# A nanobody against a DUF5615 family PIN-like protein

The target is an archaeal DUF5615 family PIN-like protein: MTVKFFLDENIPNSSVKALRDMGYEVEHARTAGFKGSSDDEIAKYAKEQKAILVSRDLDFGNILWYPEGSHHGVLIIRLPYDYTADQITKKLKEFVEKIEVENLVGHITILELGRYRMREI

The starting nanobody, numbered sequentially along its chain: QVQLVESGGGLVQAGDSLRLSCAASGRTSSIVASGWFRQALGKEREFVAVIDLKGTTTYYTDSVKGRFTISRDNAKNTVYLQMNSLKPEDTAVYYCARSNTFFDQGTFYASEVDYWGQGTQVTVSS

Co-folded model of the target and the binder:
């Protein structure tokens, strides 16, 4: 069964093609009708679709706002603010190539330069 | 929590081989780095080897490259250290180490280890 991704608005559109070229089902908030939607709407939709929510927003990992059962899985991208869209897409692609993406299910994963960490939901 | 149990240590002669095992139990689903450290008498604990969750990325300290191999069996939640061509300098207590963080920079920092084993003694006589 192929892992699905849902990309928040703060993830570059170029990441859609990058992940689709790797064989994943991918939706982006802008093209899926969620432009300007609240974080809660985004999280709810990703959960309903059984998709890994990909975002630069650390709030999706906050257990006070998103308790157990709120997410199918979350990948939070914490790269420097001055990274371009191409740099963000490149890092995301490299990470997904390196791991078993099924392990993202049931976890909050934080990707940083030169490291990543995982926490159970 | 996570509990780690090492086995396979012992007394051997220089040039011999040993295989260390580290079985993990408990809540292991978030562990993304597994490895080994060692501590010789009177010295600080030092990094030996690390393997990522997928088992495809491995790093070694320079002094063991080509002699030691880290591997994993995910079905058994077990990590192995195959130690070949052992030298007296390899004498140490070997500690299994696991972490929820993976550093893709060629090492594994002791400060980032979340779970330690009890240690197993390896003694290599000349």
């Amino acid at each position: 069964m192929t892992v699905k991704f849902f990309l928040d608005e703060n993830i570059p559109n170029s990441s859609v093609k990058a992940l689709r070229d790797m064989g994943y089902e991918v939706e982006h908030a802008r093209t899926a009708g969620f432009k300007g939607s609240s974080d809660d709407e985004i999280a709810k939709y990703a959960k309903e679709q059984k998709a890994i929510l990909v975002s630069r927003d650390l709030d999706f990992g906050n257990i006070l706002w998103y308790p157990e059962g709120s997410h199918h899985g979350v990948l939070i991208i914490r790269l420097p603010y001055d990274y371009t869209a191409d740099q963000i897409t490149k890092k995301l692609k490299e990470f997904v190539e390196k791991i078993e993406v099924e392990n993202l299910v049931g976890h909050i994963t934080i990707l940083e330069l030169g490291r990543y960490r995982m926490r159970e939901i | 929590q996570v509990q780690l149990v090492e086995s396979g240590g012992g007394l051997v002669q220089a040039g011999d081989s040993l295989r260390l095992s580290c079985a993990a139990s408990g809540r292991t689903s978030s562990i993304v780095a597994s490895g080994w450290f060692r501590q010789a008498l009177g010295k600080e604990r030092e990094f030996v080897a690390v393997i990522d969750l997928k088992g495809t990325t491995t790093y070694y300290t320079d002094s063991v490259k080509g002699r030691f191999t880290i591997s994993r069996d995910n079905a058994k939640n077990t990590v192995y250290l195959q130690m070949n061509s052992l030298k007296p300098e390899d004498t140490a207590v070997y500690y299994c180490a696991r972490s929820n963080t993976f550093f893709d920079q060629g090492t594994f920092y002791a400060s980032e280890v979340d779970y330690w084993g009890q240690g197993t003694q390896v003694t290599v006589s000349s």

All structures and outcomes here come from computation, not measurement, and real binding may differ.

## CDR3 along the target's strand

The first trial pairs T101Y with F102V, and binding is predicted to be much weaker than for the starting design. In that design, the binder's Thr101 rests against the target's Arg115 and Arg117, while Phe102 lies on the target's Tyr116 and shares a backbone hydrogen bond with it. The variant has no reliable pose, so we cannot tell whether adding one ring or removing the other matters more.

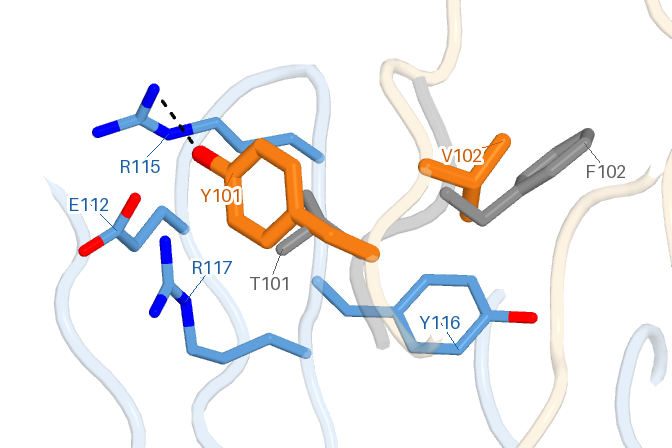
T101Y and F102V near the target's Arg115, Tyr116 and Arg117, with old side chains in gray, new ones in orange and target residues in blue. Here and below, any dashes link polar atoms that lie close in one sampled model; some don't hold up in repeat predictions, and the text doesn't count them.

Combining F103P with D104E leaves the nanobody a far weaker predicted binder. Phe103 leans on the target's Arg115, which proline only grazes. Glutamate keeps the backbone hydrogen bond that Asp104 makes with the target's Gly114, but its salt bridge goes to Lys91 instead of Lys98. The binder's Tyr109 and Glu112 now touch Arg115, evidently without making up for the loss, which could stem from either mutation.

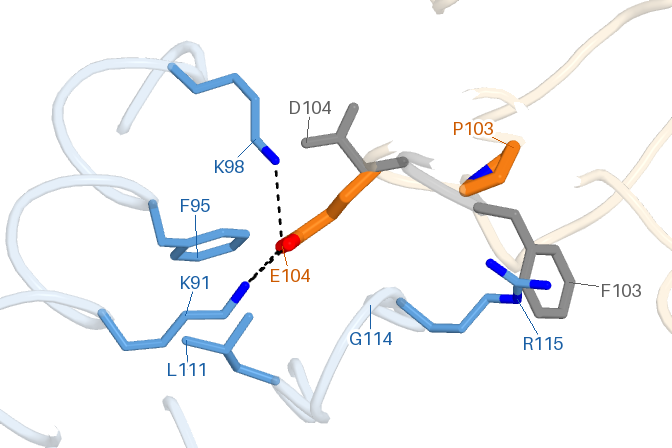
F103P and D104E with the target's Lys91, Lys98, Gly114 and Arg115.

With D104F, the modelled hold on the target tightens. The salt bridge to Lys98 goes, but the backbone bond to Gly114 stays, and the ring settles among the target's Phe95, Lys98, Leu111, Gly114, Arg115 and Tyr116. The binder's Thr57 also picks up a hydrogen bond to Lys98. Covering this partly hydrophobic patch is probably worth more than an exposed charge pair. The D104F design becomes the current lead.

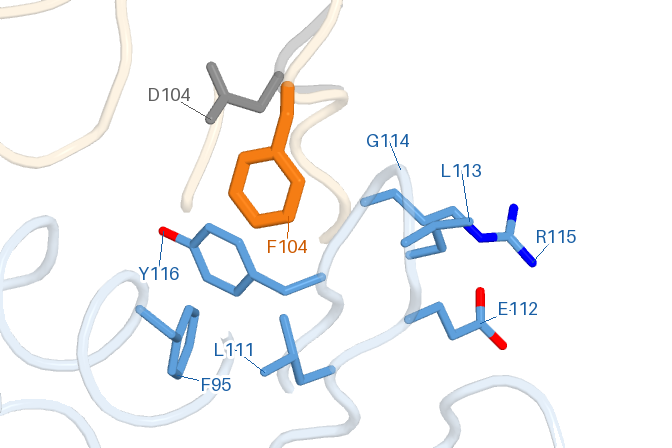
D104F beside the target's Phe95, Leu111, Gly114, Arg115 and Tyr116.

## CDR1 around the target's Met118

For S30N, the prediction is a large loss in binding. The binder's Ser30 hydrogen-bonds to the target's His107 and the backbone of Glu120, and sits against Met118 and Arg119. Asparagine still reaches Arg119 and Glu120 but loses His107 and Met118, suggesting that its amide fits this spot poorly.

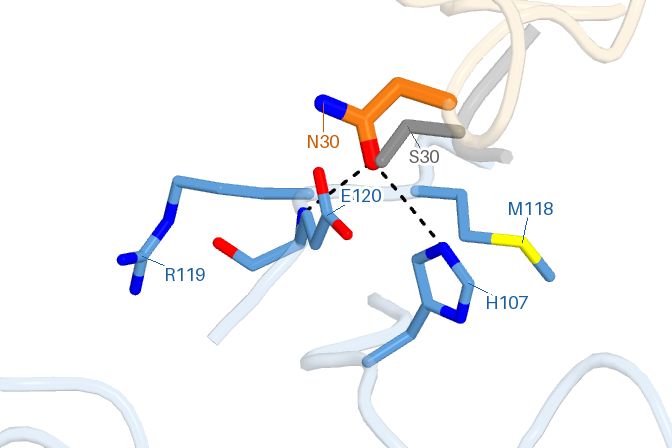
S30N with the target's His107, Met118, Arg119 and Glu120.

In the V32G variant, the computed bond with the target is far weaker than in the current lead. The binder's Val32 nestles against the target's Tyr116 and Met118, and with glycine the model cannot place the nanobody with confidence. Losing the side chain likely removes hydrophobic contact and may also make the loop floppier.

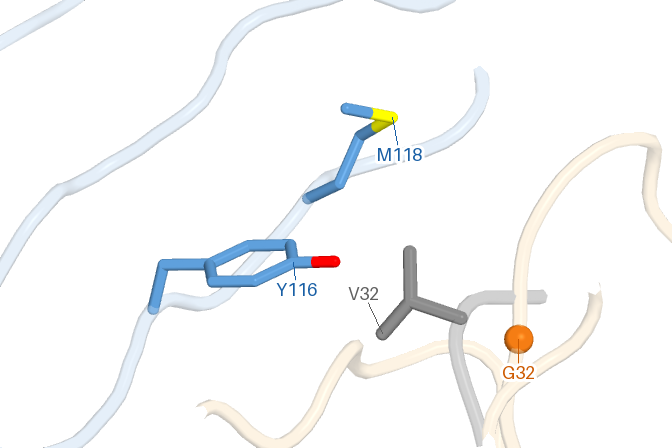
V32G next to the target's Tyr116 and Met118.

## CDR3 from the Phe95 patch to Met118

With F104I in place, binding is expected to be much weaker than for the current lead. Isoleucine keeps the backbone bond to the target's Gly114 and still touches Arg115, but misses Phe95, Lys98, Leu111 and Tyr116. The binder also loses its contacts from Ser30 to Met118 and from Thr57 to Lys98. Hydrophobicity alone seems insufficient: a shorter, branched side chain does not cover the patch as the flat ring does.

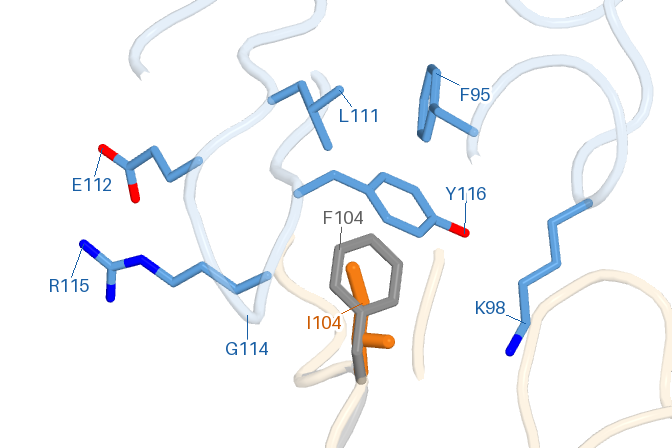
F104I with the target's Phe95, Lys98, Leu111, Gly114 and Tyr116.

N100L makes the nanobody a weaker binder in the model. Asparagine and leucine both form a backbone-to-backbone hydrogen bond with the target's Met118, so the contacts do not explain the drop.

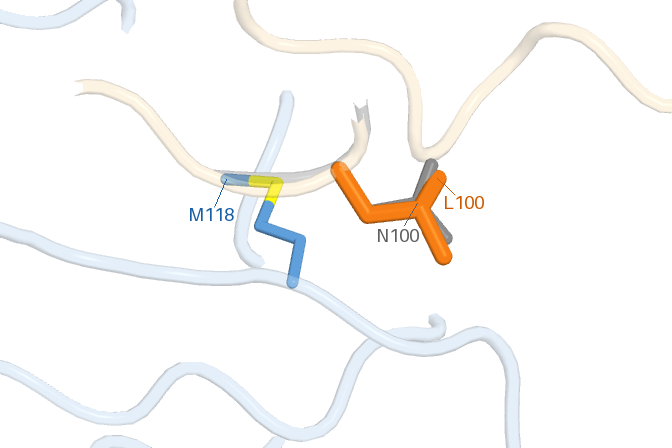
N100L beside the target's Met118.

With T101R, the predicted grip loosens sharply. Where the small, neutral threonine lies against the target's Arg115 and Arg117, arginine brings a positive charge close to both and stays packed only against Arg117. Repulsion between like charges is the likely cost.

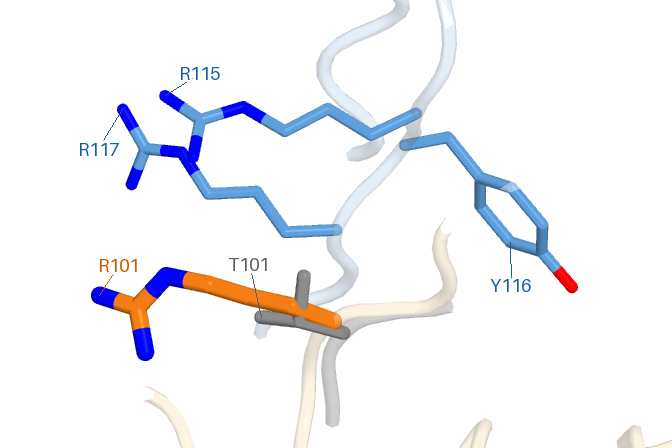
T101R near the target's Arg115, Tyr116 and Arg117.

The computed verdict on N100K is essentially no change in binding. The backbone bond to Met118 persists, and hydrogen bonds appear from the binder's Lys54 to the backbone of the target's Glu97, and from Thr101 to Arg117. Since lysine is tolerated and leucine less so, this position may prefer a polar side chain. The current lead keeps Asn100.

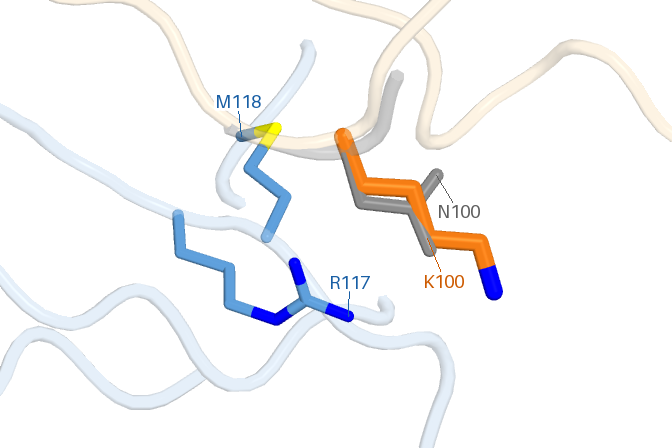
N100K with the target's Arg117 and Met118.

## Across the three loops

In the variant carrying K54F and F104E, the modelled bond is far weaker than in the current lead. Lys54, in CDR2, normally rests on the target's Glu100, and Phe104 covers the patch around Phe95. With both replaced, no dependable pose emerges. Trading the ring for a charge is a plausible cause, but K54F is never tested alone.

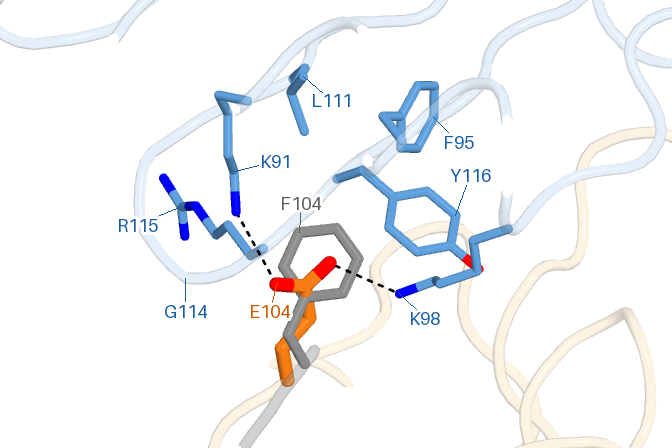
F104E with the target's Lys91, Phe95, Lys98, Leu111 and Tyr116.

With S30Y and T101I in place, predicted binding is about the same as for the current lead. Tyr30 lies against the target's Met118, Arg119 and Glu120 but gives up serine's hydrogen bonds, and the binder's Ser29 loses its bonds to His107 and Glu120. Ile101 touches the same arginines as threonine. Meanwhile, the binder's Arg27 meets Glu120, and Asn100 adds a hydrogen bond to the Met118 backbone.

Packing may be compensating for lost hydrogen bonds, and tyrosine, unlike asparagine at position 30, keeps hold of Met118. The two mutations could also be offsetting each other. Neither is carried forward.

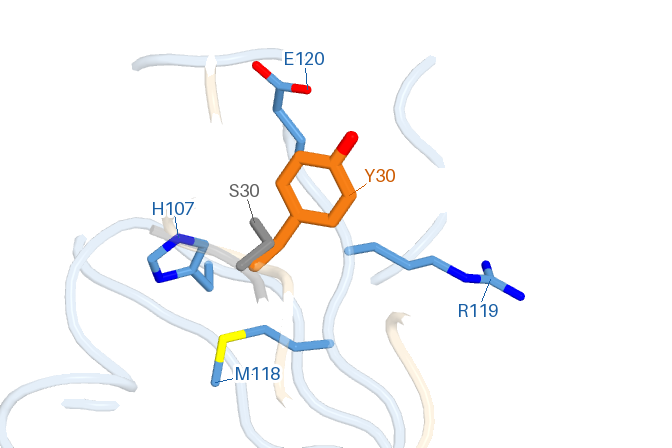
S30Y with the target's His107, Met118, Arg119 and Glu120.

V32L together with N100W leaves a much weaker predicted binder. Val32 touches the target's Tyr116 and Met118, and Asn100 bonds to the backbone of that same methionine. Enlarging both may crowd this area, though without a trustworthy pose that remains a guess.

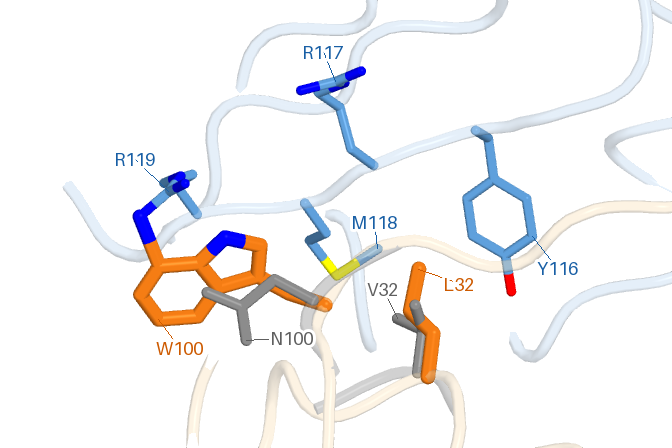
V32L and N100W near the target's Tyr116, Arg117, Met118 and Arg119.

With V32F and F104W, the computed hold loosens greatly. Val32 and Phe104 both touch the target's Tyr116, and each gives way to a bulkier side chain. Again the model finds no convincing placement. Overfilling is plausible at either site, but the effects cannot be separated.

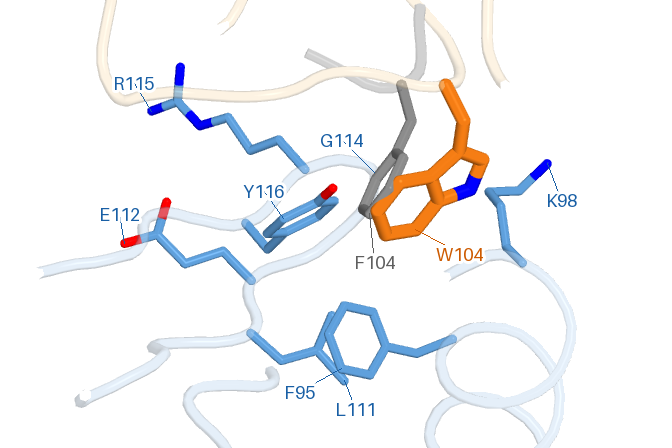
F104W with the target's Phe95, Lys98, Leu111, Arg115 and Tyr116.

## Around the target's Lys98 and Arg115

The prediction for T57D with F103Y is a gain in binding. At binder position 57, a hydrogen bond to the target's Lys98 becomes a salt bridge. At 103, tyrosine keeps the ring against the target's Arg115 and adds a hydrogen bond to it. Both changes suit positively charged partners, and either or both may account for the gain. The pair joins Phe104 in the current lead.

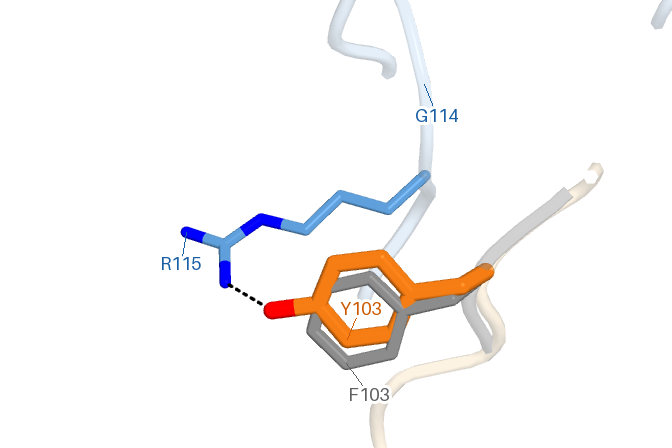
F103Y beside the target's Gly114 and Arg115.

In the Q105D variant, the predicted bond with the target is stronger than in the current lead. Neither glutamine nor aspartate makes a lasting contact with the target from here, so direct interactions do not account for it. The added negative charge might complement nearby lysines and arginines, or influence the shape of CDR3. The mutation is kept.

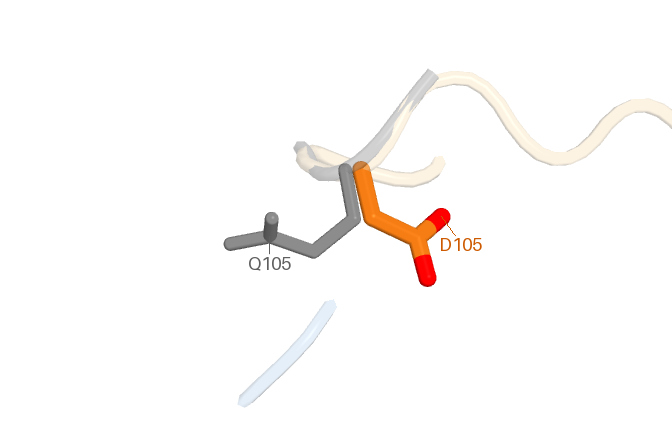
Q105D, with no target residue close enough to be drawn.

## The whole interface

The best design carries T57D, F103Y, D104F and Q105D. It has a confidently modelled interface and is predicted to bind far better than the starting nanobody: QVQLVESGGGLVQAGDSLRLSCAASGRTSSIVASGWFRQALGKEREFVAVIDLKGTDTYYTDSVKGRFTISRDNAKNTVYLQMNSLKPEDTAVYYCARSNTFYFDGTFYASEVDYWGQGTQVTVSS

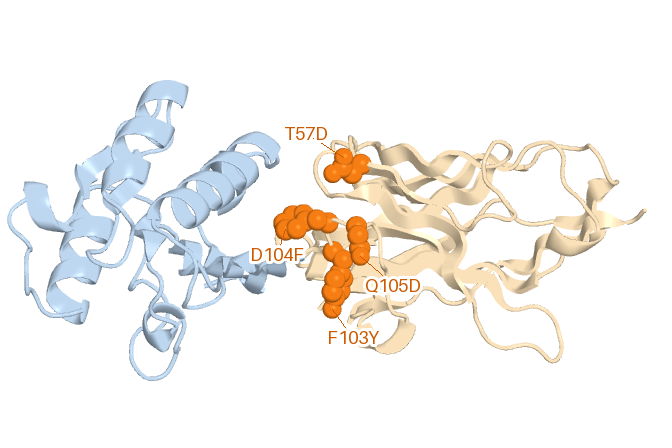
The final complex, with the target in pale blue, the binder in pale orange and side chains that differ from the start as orange spheres.

The predictions favor a binder whose CDR3 runs along the target's strand, with backbone hydrogen bonds from binder positions 100, 102 and 104 to Met118, Tyr116 and Gly114. The clearest side-chain preference is phenylalanine at 104, covering the target's Phe95, Leu111 and Tyr116. Valine at 32 and phenylalanine at 102 also lie against Tyr116, and every variant replacing either fares much worse, although only V32G is tested alone.

Around that core, the modelled interface rewards partners for the target's charges. The best design has Asp57 facing Lys98, Tyr103 and its own Glu112 facing Arg115, and Arg27 facing Glu120, with Asp105 helping for reasons that are unclear. Ser29 and Ser30 supply hydrogen bonds to the target's His107 and Glu120. Position 100 appears to favor polar side chains, and 101 a modest, uncharged one.

The changes to avoid, according to these predictions, are a positive charge at 101, isoleucine at 104, glycine at 32, asparagine at 30 and leucine at 100. Proline at 103, glutamate at 104 and extra bulk at 32, 100, 101 or 104 also call for caution, though the evidence on glutamate, proline and the larger hydrophobic residues comes only from paired mutations.